# Refining an antibody against a helix-turn-helix domain

The target is a Cro/C1-type helix-turn-helix domain protein, and the sequence shown may be just one domain of it. The site considered here spans short helices and their connecting loops, with a mixture of acidic, basic and hydrophobic side chains.

Target sequence: MTTTYKKARLRAKLKLADASEIIGIDEKDLGRIEKGIVKPSLFILKRMAYKYRVTTDYLLGVQL

The binder is an antibody Fv, made of a heavy-chain and a light-chain variable domain, each with three complementarity-determining regions (CDRs).

Starting design: VH: QVQLQQSGPRLVRPSQTLSLTCAISGDPSSSRARIRSWIRQSPSRGLEWLGRTYIYKSGYDDYAVSVKSRITVNPDTSRNQFTLQLNSVTPEDTALYYCARVVSHALQSSFIFDYWGQGTLVTVSS VL: QSALTQPASVSGSPGQSITISCTGTSSDFGDDDVVSWYQQHPDKAPKVLLYEDSKRASGVSSRFSGSKSGNTASLTISGLQAEDQADYHCSSLLFPLTTVFGGGTKLTVL

Predicted structure:
């Protein structure tokens, strides 16, 4: 199942290695976040939103 | 051994463009250190990060707010180089300029400047 | 005006231990931020000492140690040696991806 984190990256047309460098985290850890194995810190979540140009609500799957 | 060698003029007149080049050698392709940065140092402001570029992915550069309107950092991967362009300089841009290689690390994200160039003292004066 | 505040200078005698502080003043700096430390000898480029608050870079003596609690990071140098006389800079990455440096601390070994 593709998480919203992975969907956001693919929408931005970024390879995992490129996204990890742009966000500033290890590629293995970004992969684990996308698989739902580990949760991103609030700082990583905000950087994902910033770099992927999506809202944090989108990444978290929260609909208002 | 990774080495960064800087080149460029040491005197620039006000309103002109400051251009510096940084050549990187000895950087193995397996390093995954694909971020390049410029930092400057002055007595009044200490070390000041200017910007970074992601050498294989355009459109994601980050720049310090203080220079964002005037700065461009351009990679040239074919020559293992990257450049700084700082437009419309004033005497306040007088500083010792460094290029650096950047490694990103861990979930808490840290950009580490693990190798630095030798520094280029640039004076902006009439 | 730096987002990271360091003392301007510290001093110590050979063999002593000293601590250099680095305190964040921005609301964006807190428990989840990490600090790196750089050593700079006169007329030389900075060299990374520590990253992720306490991890030593390759080749760095175990005399250098670091910690962070809340908004304050500390660099501790034990067994001071004359060669430790240098400027020390802390650095961090603020939201969204802005690198900041502290004002620097000049260490004098008496």
């Amino acid at each position: 199942m593709t998480t919203t984190y992975k969907k956001a990256r693919l929408r931005a047309k970024l390879k995992l290695a490129d996204a990890s460098e742009i966000i500033g985290i290890d590629e293995k850890d970004l992969g684990r976040i996308e698989k739902g194995i580990v949760k991103p810190s609030l700082f990583i979540l905000k950087r994902m939103a910033y770099k992927y140009r999506v809202t944090t609500d989108y990444l978290l799957g929260v609909q208002l | 051994q990774v080495q960064l060698q800087q080149s460029g003029p040491r005197l620039v007149r006000p309103s002109q463009t400051l251009s510096l080049t940084c050549a990187i050698s000895g950087d193995p392709s397996s390093s995954r250190a694909r971020i390049r940065s410029w930092i400057r140092q002055s007595p009044s402001r200490g070390l000041e990060w200017l910007g970074r570029t992601y050498i294989y992915k355009s459109g994601y550069d980050d720049y310090a707010v203080s220079v964002k309107s005037r700065i461009t950092v351009n990679p040239d991967t074919s020559r293992n180089q990257f450049t700084l362009q700082l437009n419309s300089v004033t005497p306040e841009d007088t500083a010792l300029y460094y290029c650096a290689r950047v490694v990103s690390h861990a979930l808490q994200s840290s950009f580490i400047f693990d190798y630095w160039g030798q520094g280029t003292l640039v004076t902006v004066s009439s | 005006q730096s987002a990271l505040t360091q003392p301007a200078s510290v001093s110590g005698s050979p063999g002593q231990s000293i601590t250099i502080s680095c305190t964040g003043t921005s609301s964006d700096f807190g428990d989840d931020d990490v600090v790196s430390w750089y050593q700079q000898h006169p007329d030389k480029a900075p060299k990374v000492l520590l990253y992720e608050d306490s991890k030593r870079a390759s080749g760095v003596s175990s005399r250098f140690s670091g910690s962070k609690s809340g908004n304050t990071a500390s660099l501790t140098i034990s067994g001071l040696q004359a060669e430790d006389q240098a400027d020390y800079h802390c650095s961090s990455l603020l939201f969204p991806l802005t690198t900041v440096f502290g004002g620097g601390t000049k260490l004098t070994v008496l």

Residues are numbered sequentially along each chain, rather than by an antibody convention. All structures and binding outcomes here are computational predictions, not measurements. Each candidate is made from, and compared with, the best design so far, called the working design. The starting design has no reliably predicted position on the target.

## 1. Heavy-chain Lys57Glu

Lys57Glu, in CDR-H2, leaves the ranking about where it was and is not kept. The mutation reverses a charge, but neither version settles convincingly on the target, so there are no contacts to interpret.

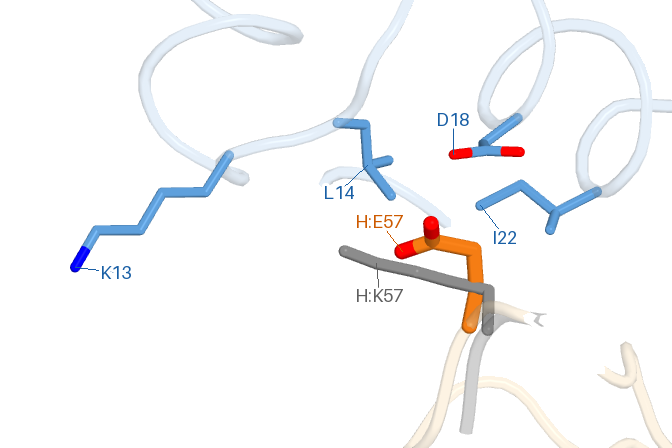
Heavy-chain Lys57Glu is shown with the old side chain in gray, the new one in orange, and target Lys13, Leu14, Asp18 and Ile22 in blue. Each close-up shows one of several predicted models, with close polar atoms joined by dashes; some don't hold up in repeat predictions, and the text doesn't count them.

## 2. Heavy-chain Tyr60Ser

With Tyr60Ser, also in CDR-H2, the candidate ranks lower and is set aside. A large aromatic side chain gives way to a small polar one. The ring may supply useful surface, although the binding geometry is too uncertain, before and after, to show this.

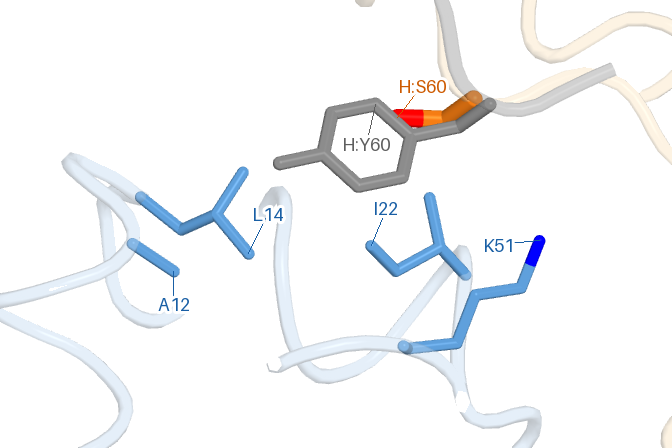
Heavy-chain Tyr60Ser is shown with target Ala12, Leu14, Ile22 and Lys51.

## 3. Heavy-chain Ser104Arg

The CDR-H3 mutation Ser104Arg ranks about level with the working design. In this candidate, the long arginine lies against target Glu21 and Gly24, though it forms no salt bridge with the glutamate. The serine version offers no dependable contacts for comparison, and it remains the working design.

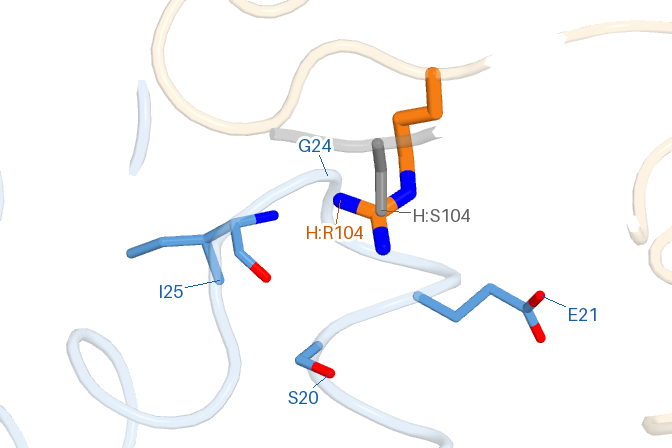
Heavy-chain Ser104Arg appears with target Ser20, Glu21, Gly24 and Ile25.

## 4. Heavy-chain Tyr60Asp

Tyr60Asp ranks lower, so the tyrosine stays. Again, neither complex is predicted well enough to explain the result. Since neutral serine and acidic aspartate both lose ground, the likelier cause is what they have in common, the loss of the aromatic ring.

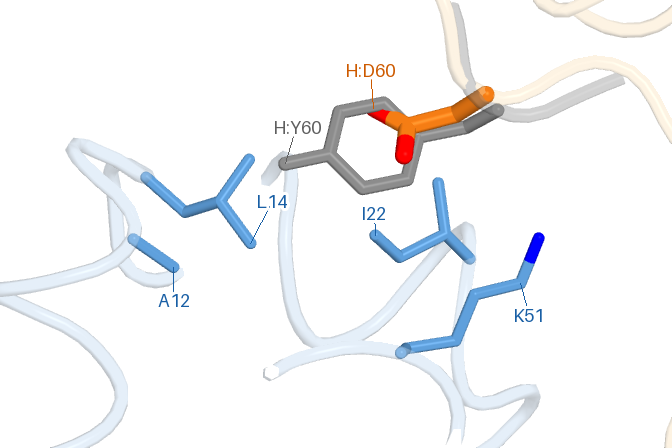
Heavy-chain Tyr60Asp appears with target Ala12, Leu14, Ile22 and Lys51.

## 5. Light-chain Leu97Ile

The candidate carrying Leu97Ile, in CDR-L3, ranks higher and becomes the working design. The antibody, previously of uncertain placement, now has a defined position in which light-chain Ile97 rests on target Tyr50. Leucine and isoleucine are hydrophobic isomers, so the benefit probably comes from shape. Branching closer to the backbone may steady the loop or fit the tyrosine ring better.

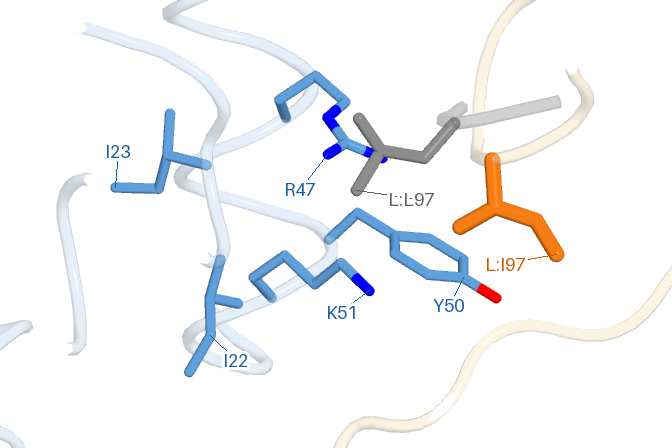
Light-chain Leu97Ile is drawn with target Ile22, Ile23, Arg47, Tyr50 and Lys51.

## 6. Light-chain Pro96Asn

Pro96Asn, at the neighboring CDR-L3 position, ranks far lower and is discarded. The proline sits against target Tyr50 and makes a hydrogen bond through its backbone to target Arg47. With asparagine, the whole antibody loses its reliable placement. Proline restricts backbone rotation, so it plausibly holds the loop in the shape these contacts require.

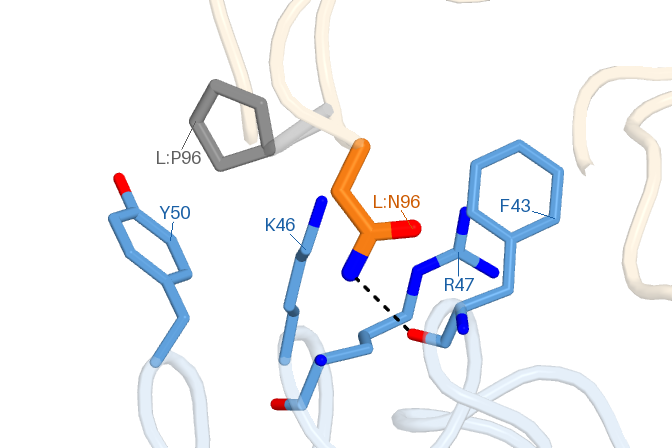
Light-chain Pro96Asn is drawn with target Phe43, Lys46, Arg47 and Tyr50.

## 7. Light-chain Asp32Ile

The ranking hardly moves with Asp32Ile, in CDR-L1, and the aspartate is retained. Aspartate touches target Leu42, whereas isoleucine finds no lasting contact. A hydrophobic side chain might seem the natural partner for leucine, but matching chemistry helps only if the geometry brings the residues together.

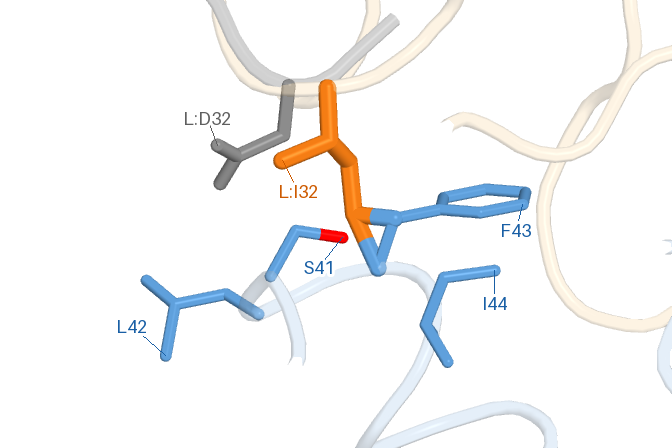
Light-chain Asp32Ile is shown with target Ser41, Leu42, Phe43 and Ile44.

## 8. Heavy-chain Tyr54Ser

Tyr54Ser, in CDR-H2, ranks lower than the working design and is dropped. The tyrosine lies across target Glu21 and Ile22, while serine makes no consistent contact. The short side chain probably cannot span the gap that the ring fills.

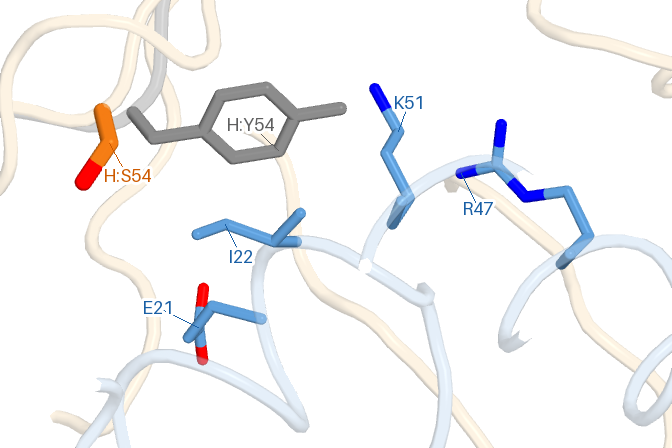
Heavy-chain Tyr54Ser is shown with target Glu21, Ile22, Arg47 and Lys51.

## 9. Light-chain Phe95Gly

The CDR-L3 candidate Phe95Gly ranks about the same and is not carried forward. Glycine gives up the ring's contacts with target Phe43, Lys46 and Tyr50. Heavy-chain Ser109 also leaves target Phe43, and light-chain Pro96 loses its hydrogen bond to target Arg47.

Meanwhile, heavy-chain Tyr60 and Leu107 gain backbone hydrogen bonds to target Lys51 and Ser41, respectively. These gains may offset the losses, and an unchanged rank can evidently conceal a rearranged interface.

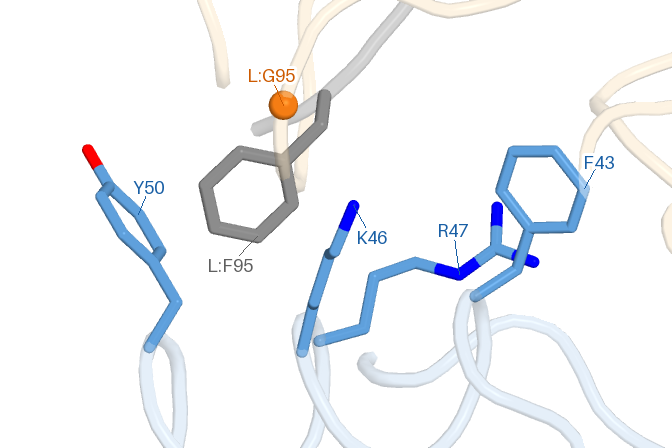
Light-chain Phe95Gly appears with target Phe43, Lys46, Arg47 and Tyr50.

## 10. Heavy-chain Ser104Phe

Ser104Phe makes no appreciable difference to the ranking, so the working design stands. Serine touches only target Gly24, while phenylalanine also reaches Ser20, Glu21, Ile25 and Asp26. One possible reason the wider contact earns nothing is that the ring shields polar groups from water without offering them hydrogen bonds.

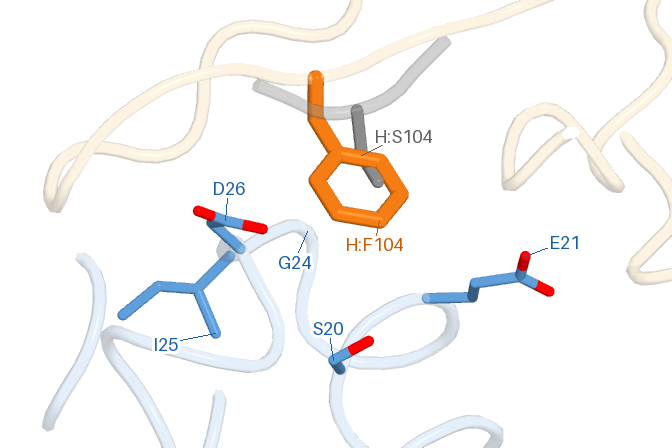
Heavy-chain Ser104Phe appears with target Ser20, Glu21, Gly24, Ile25 and Asp26.

## 11. Heavy-chain Ala106Ser

Ala106Ser, in CDR-H3, ranks higher and joins light-chain Leu97Ile in the working design. Alanine simply rests against target Asp26, whereas serine forms a backbone-to-backbone hydrogen bond with it. Elsewhere, heavy-chain Arg32 gains a salt bridge with target Glu27, and heavy-chain Leu107 meets target Ile33. The new hydrogen bond does not use the serine hydroxyl, which suggests that the mutation helps by adjusting how the loop sits.

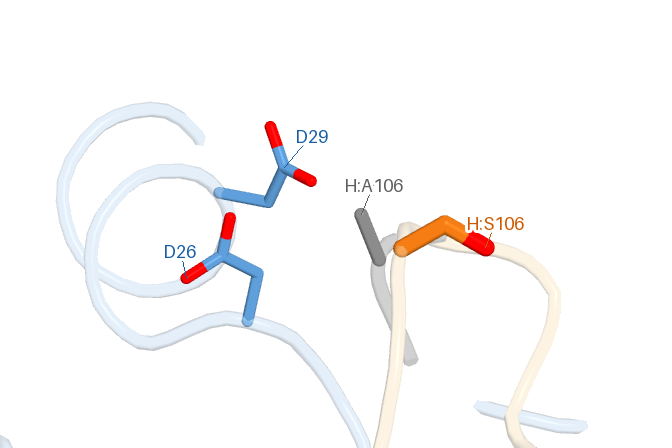
Heavy-chain Ala106Ser is drawn with target Asp26 and Asp29.

## 12. Heavy-chain Tyr54Trp

With Tyr54Trp, the candidate ranks far lower and is rejected. Tyrosine fits against target Glu21 and Ile22, but with tryptophan no trustworthy arrangement of the complex emerges. Taken with the serine result, this points to a size requirement: serine may fall short, while the larger indole ring may crowd its neighbors.

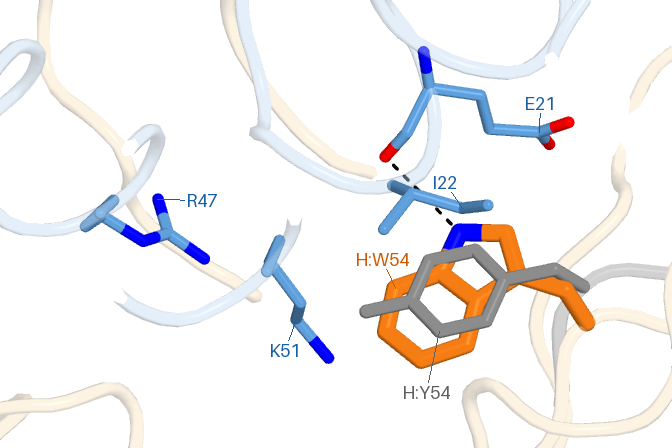
Heavy-chain Tyr54Trp is drawn with target Glu21, Ile22, Arg47 and Lys51.

## 13. Heavy-chain Ser104Tyr

Ser104Tyr roughly ties with the working design and is not adopted. Contact spreads from target Gly24 to include Ser20, Glu21 and Ile25. Light-chain Asp32 also picks up target Leu42, while heavy-chain Ser109 loses target Ile44. As with arginine and phenylalanine, a large side chain is accommodated here without apparent advantage.

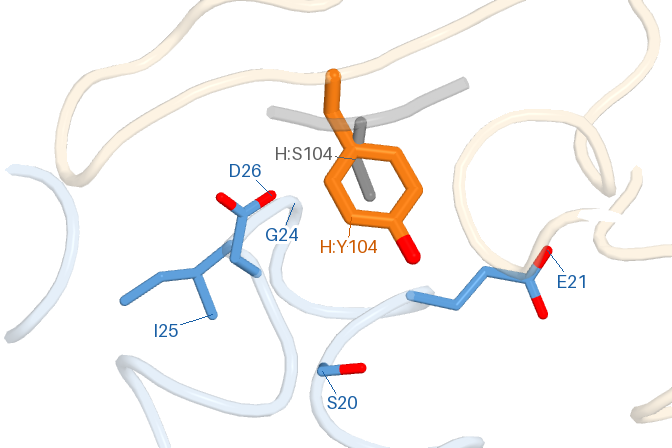
Heavy-chain Ser104Tyr is shown with target Ser20, Glu21, Gly24, Ile25 and Asp26.

## 14. Heavy-chain Ser109Pro

The CDR-H3 mutation Ser109Pro ranks far higher and enters the working design. Serine hydrogen-bonds to the backbone of target Ile23 and touches Phe43 and Ile44. Proline gives up that bond, keeps the packing and extends it to target Ile25 and Arg47. Its nonpolar ring probably suits this largely hydrophobic patch, and may also stiffen the loop.

Other contacts shift too. Heavy-chain Gln108 gains a hydrogen bond to target Ser41, and light-chain Asp32 bonds to the backbone of target Leu42 and touches Phe43. Heavy-chain Arg52 is no longer close to the like-charged target Arg47, while heavy-chain Leu107 loses target Ile33. The large gain may therefore reflect a broader resettling.

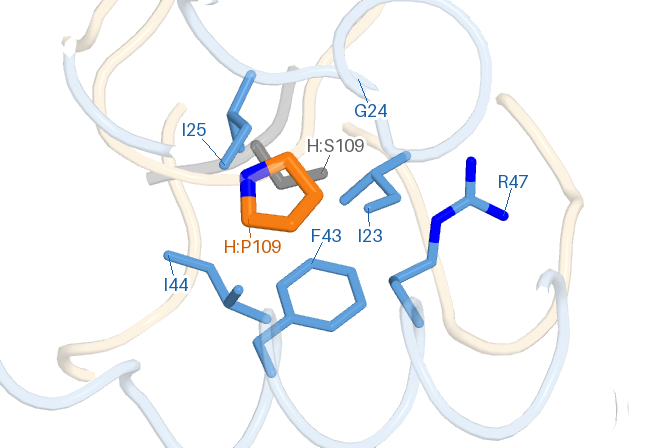
Heavy-chain Ser109Pro is shown with target Ile23, Gly24, Ile25, Phe43, Ile44 and Arg47.

## 15. Heavy-chain Ser104Val and His105Gly

Made together in CDR-H3, Ser104Val and His105Gly rank higher, and both are kept. Valine adds target Glu21 and Ile25 to the serine's contact with Gly24. Histidine only grazes target Asp26, whereas glycine forms backbone-to-backbone hydrogen bonds with Gly24 and Asp26. Heavy-chain Leu107 also comes against target Val38.

Having no side chain, glycine may let the backbones approach closely enough to pair. Neither mutation is tested alone, however, so the gain belongs to the combination.

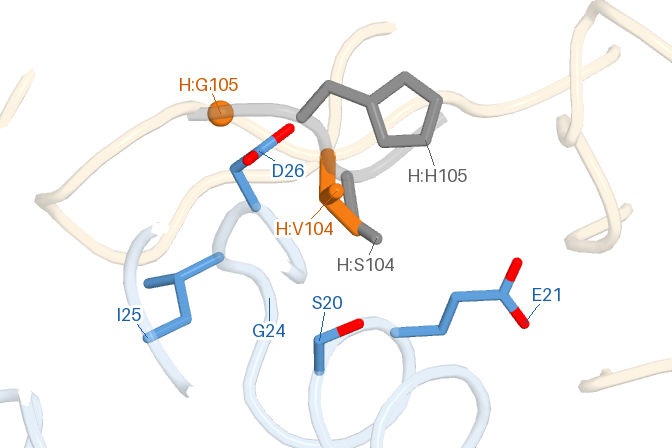
Heavy-chain Ser104Val and His105Gly appear with target Ser20, Glu21, Gly24, Ile25 and Asp26.

## The resulting design

Candidate 15 is the best overall. It carries light-chain Leu97Ile and heavy-chain Ser104Val, His105Gly, Ala106Ser and Ser109Pro. It ranks far higher than the starting design, and its interface is predicted with confidence.

Final sequence: VH: QVQLQQSGPRLVRPSQTLSLTCAISGDPSSSRARIRSWIRQSPSRGLEWLGRTYIYKSGYDDYAVSVKSRITVNPDTSRNQFTLQLNSVTPEDTALYYCARVVVGSLQPSFIFDYWGQGTLVTVSS VL: QSALTQPASVSGSPGQSITISCTGTSSDFGDDDVVSWYQQHPDKAPKVLLYEDSKRASGVSSRFSGSKSGNTASLTISGLQAEDQADYHCSSLLFPITTVFGGGTKLTVL

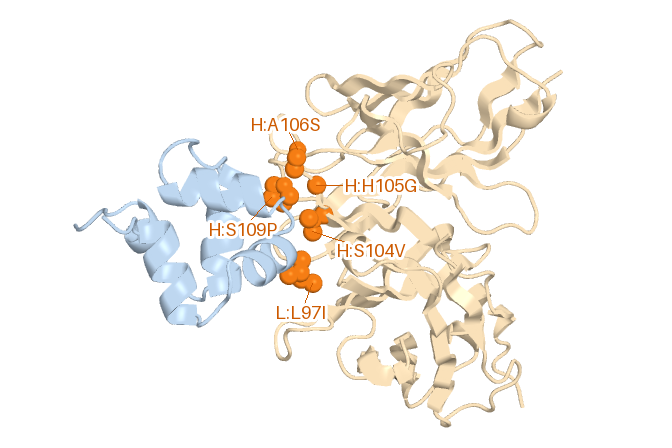
The whole final complex is shown with the target in pale blue, the binder in pale orange, and side chains that differ from the start as orange spheres.

## What the target wants from a binder

The predictions favor a CDR-H3 that pairs with the target's backbone. Heavy-chain Gly105, Ser106 and Ser110 do so along target Gly24 and Asp26, where small residues appear well suited. Heavy-chain position 109 favors proline against target Ile25, Phe43 and Ile44. Heavy-chain position 104 accepts varied side chains, but bulk alone brings no gain.

Beside target Tyr50, the predictions favor rigid light-chain Pro96 and branched, hydrophobic Ile97. Light-chain Phe95 covers a broad surface, yet glycine ranked similarly when tried. In CDR-H2, tyrosine is preferred at heavy-chain positions 54 and 60, which together cover target Leu14, Glu21 and Ile22.

Salt bridges join heavy-chain Arg32 to target Glu27 and heavy-chain Asp62 to target Lys51, though no mutation tests them directly. Heavy-chain Arg52 is again close to target Arg47 in the final model, a possible source of repulsion.

The changes to avoid, according to the predictions, are small polar replacements for either CDR-H2 tyrosine, tryptophan at heavy-chain position 54, and a flexible residue such as asparagine in place of light-chain Pro96.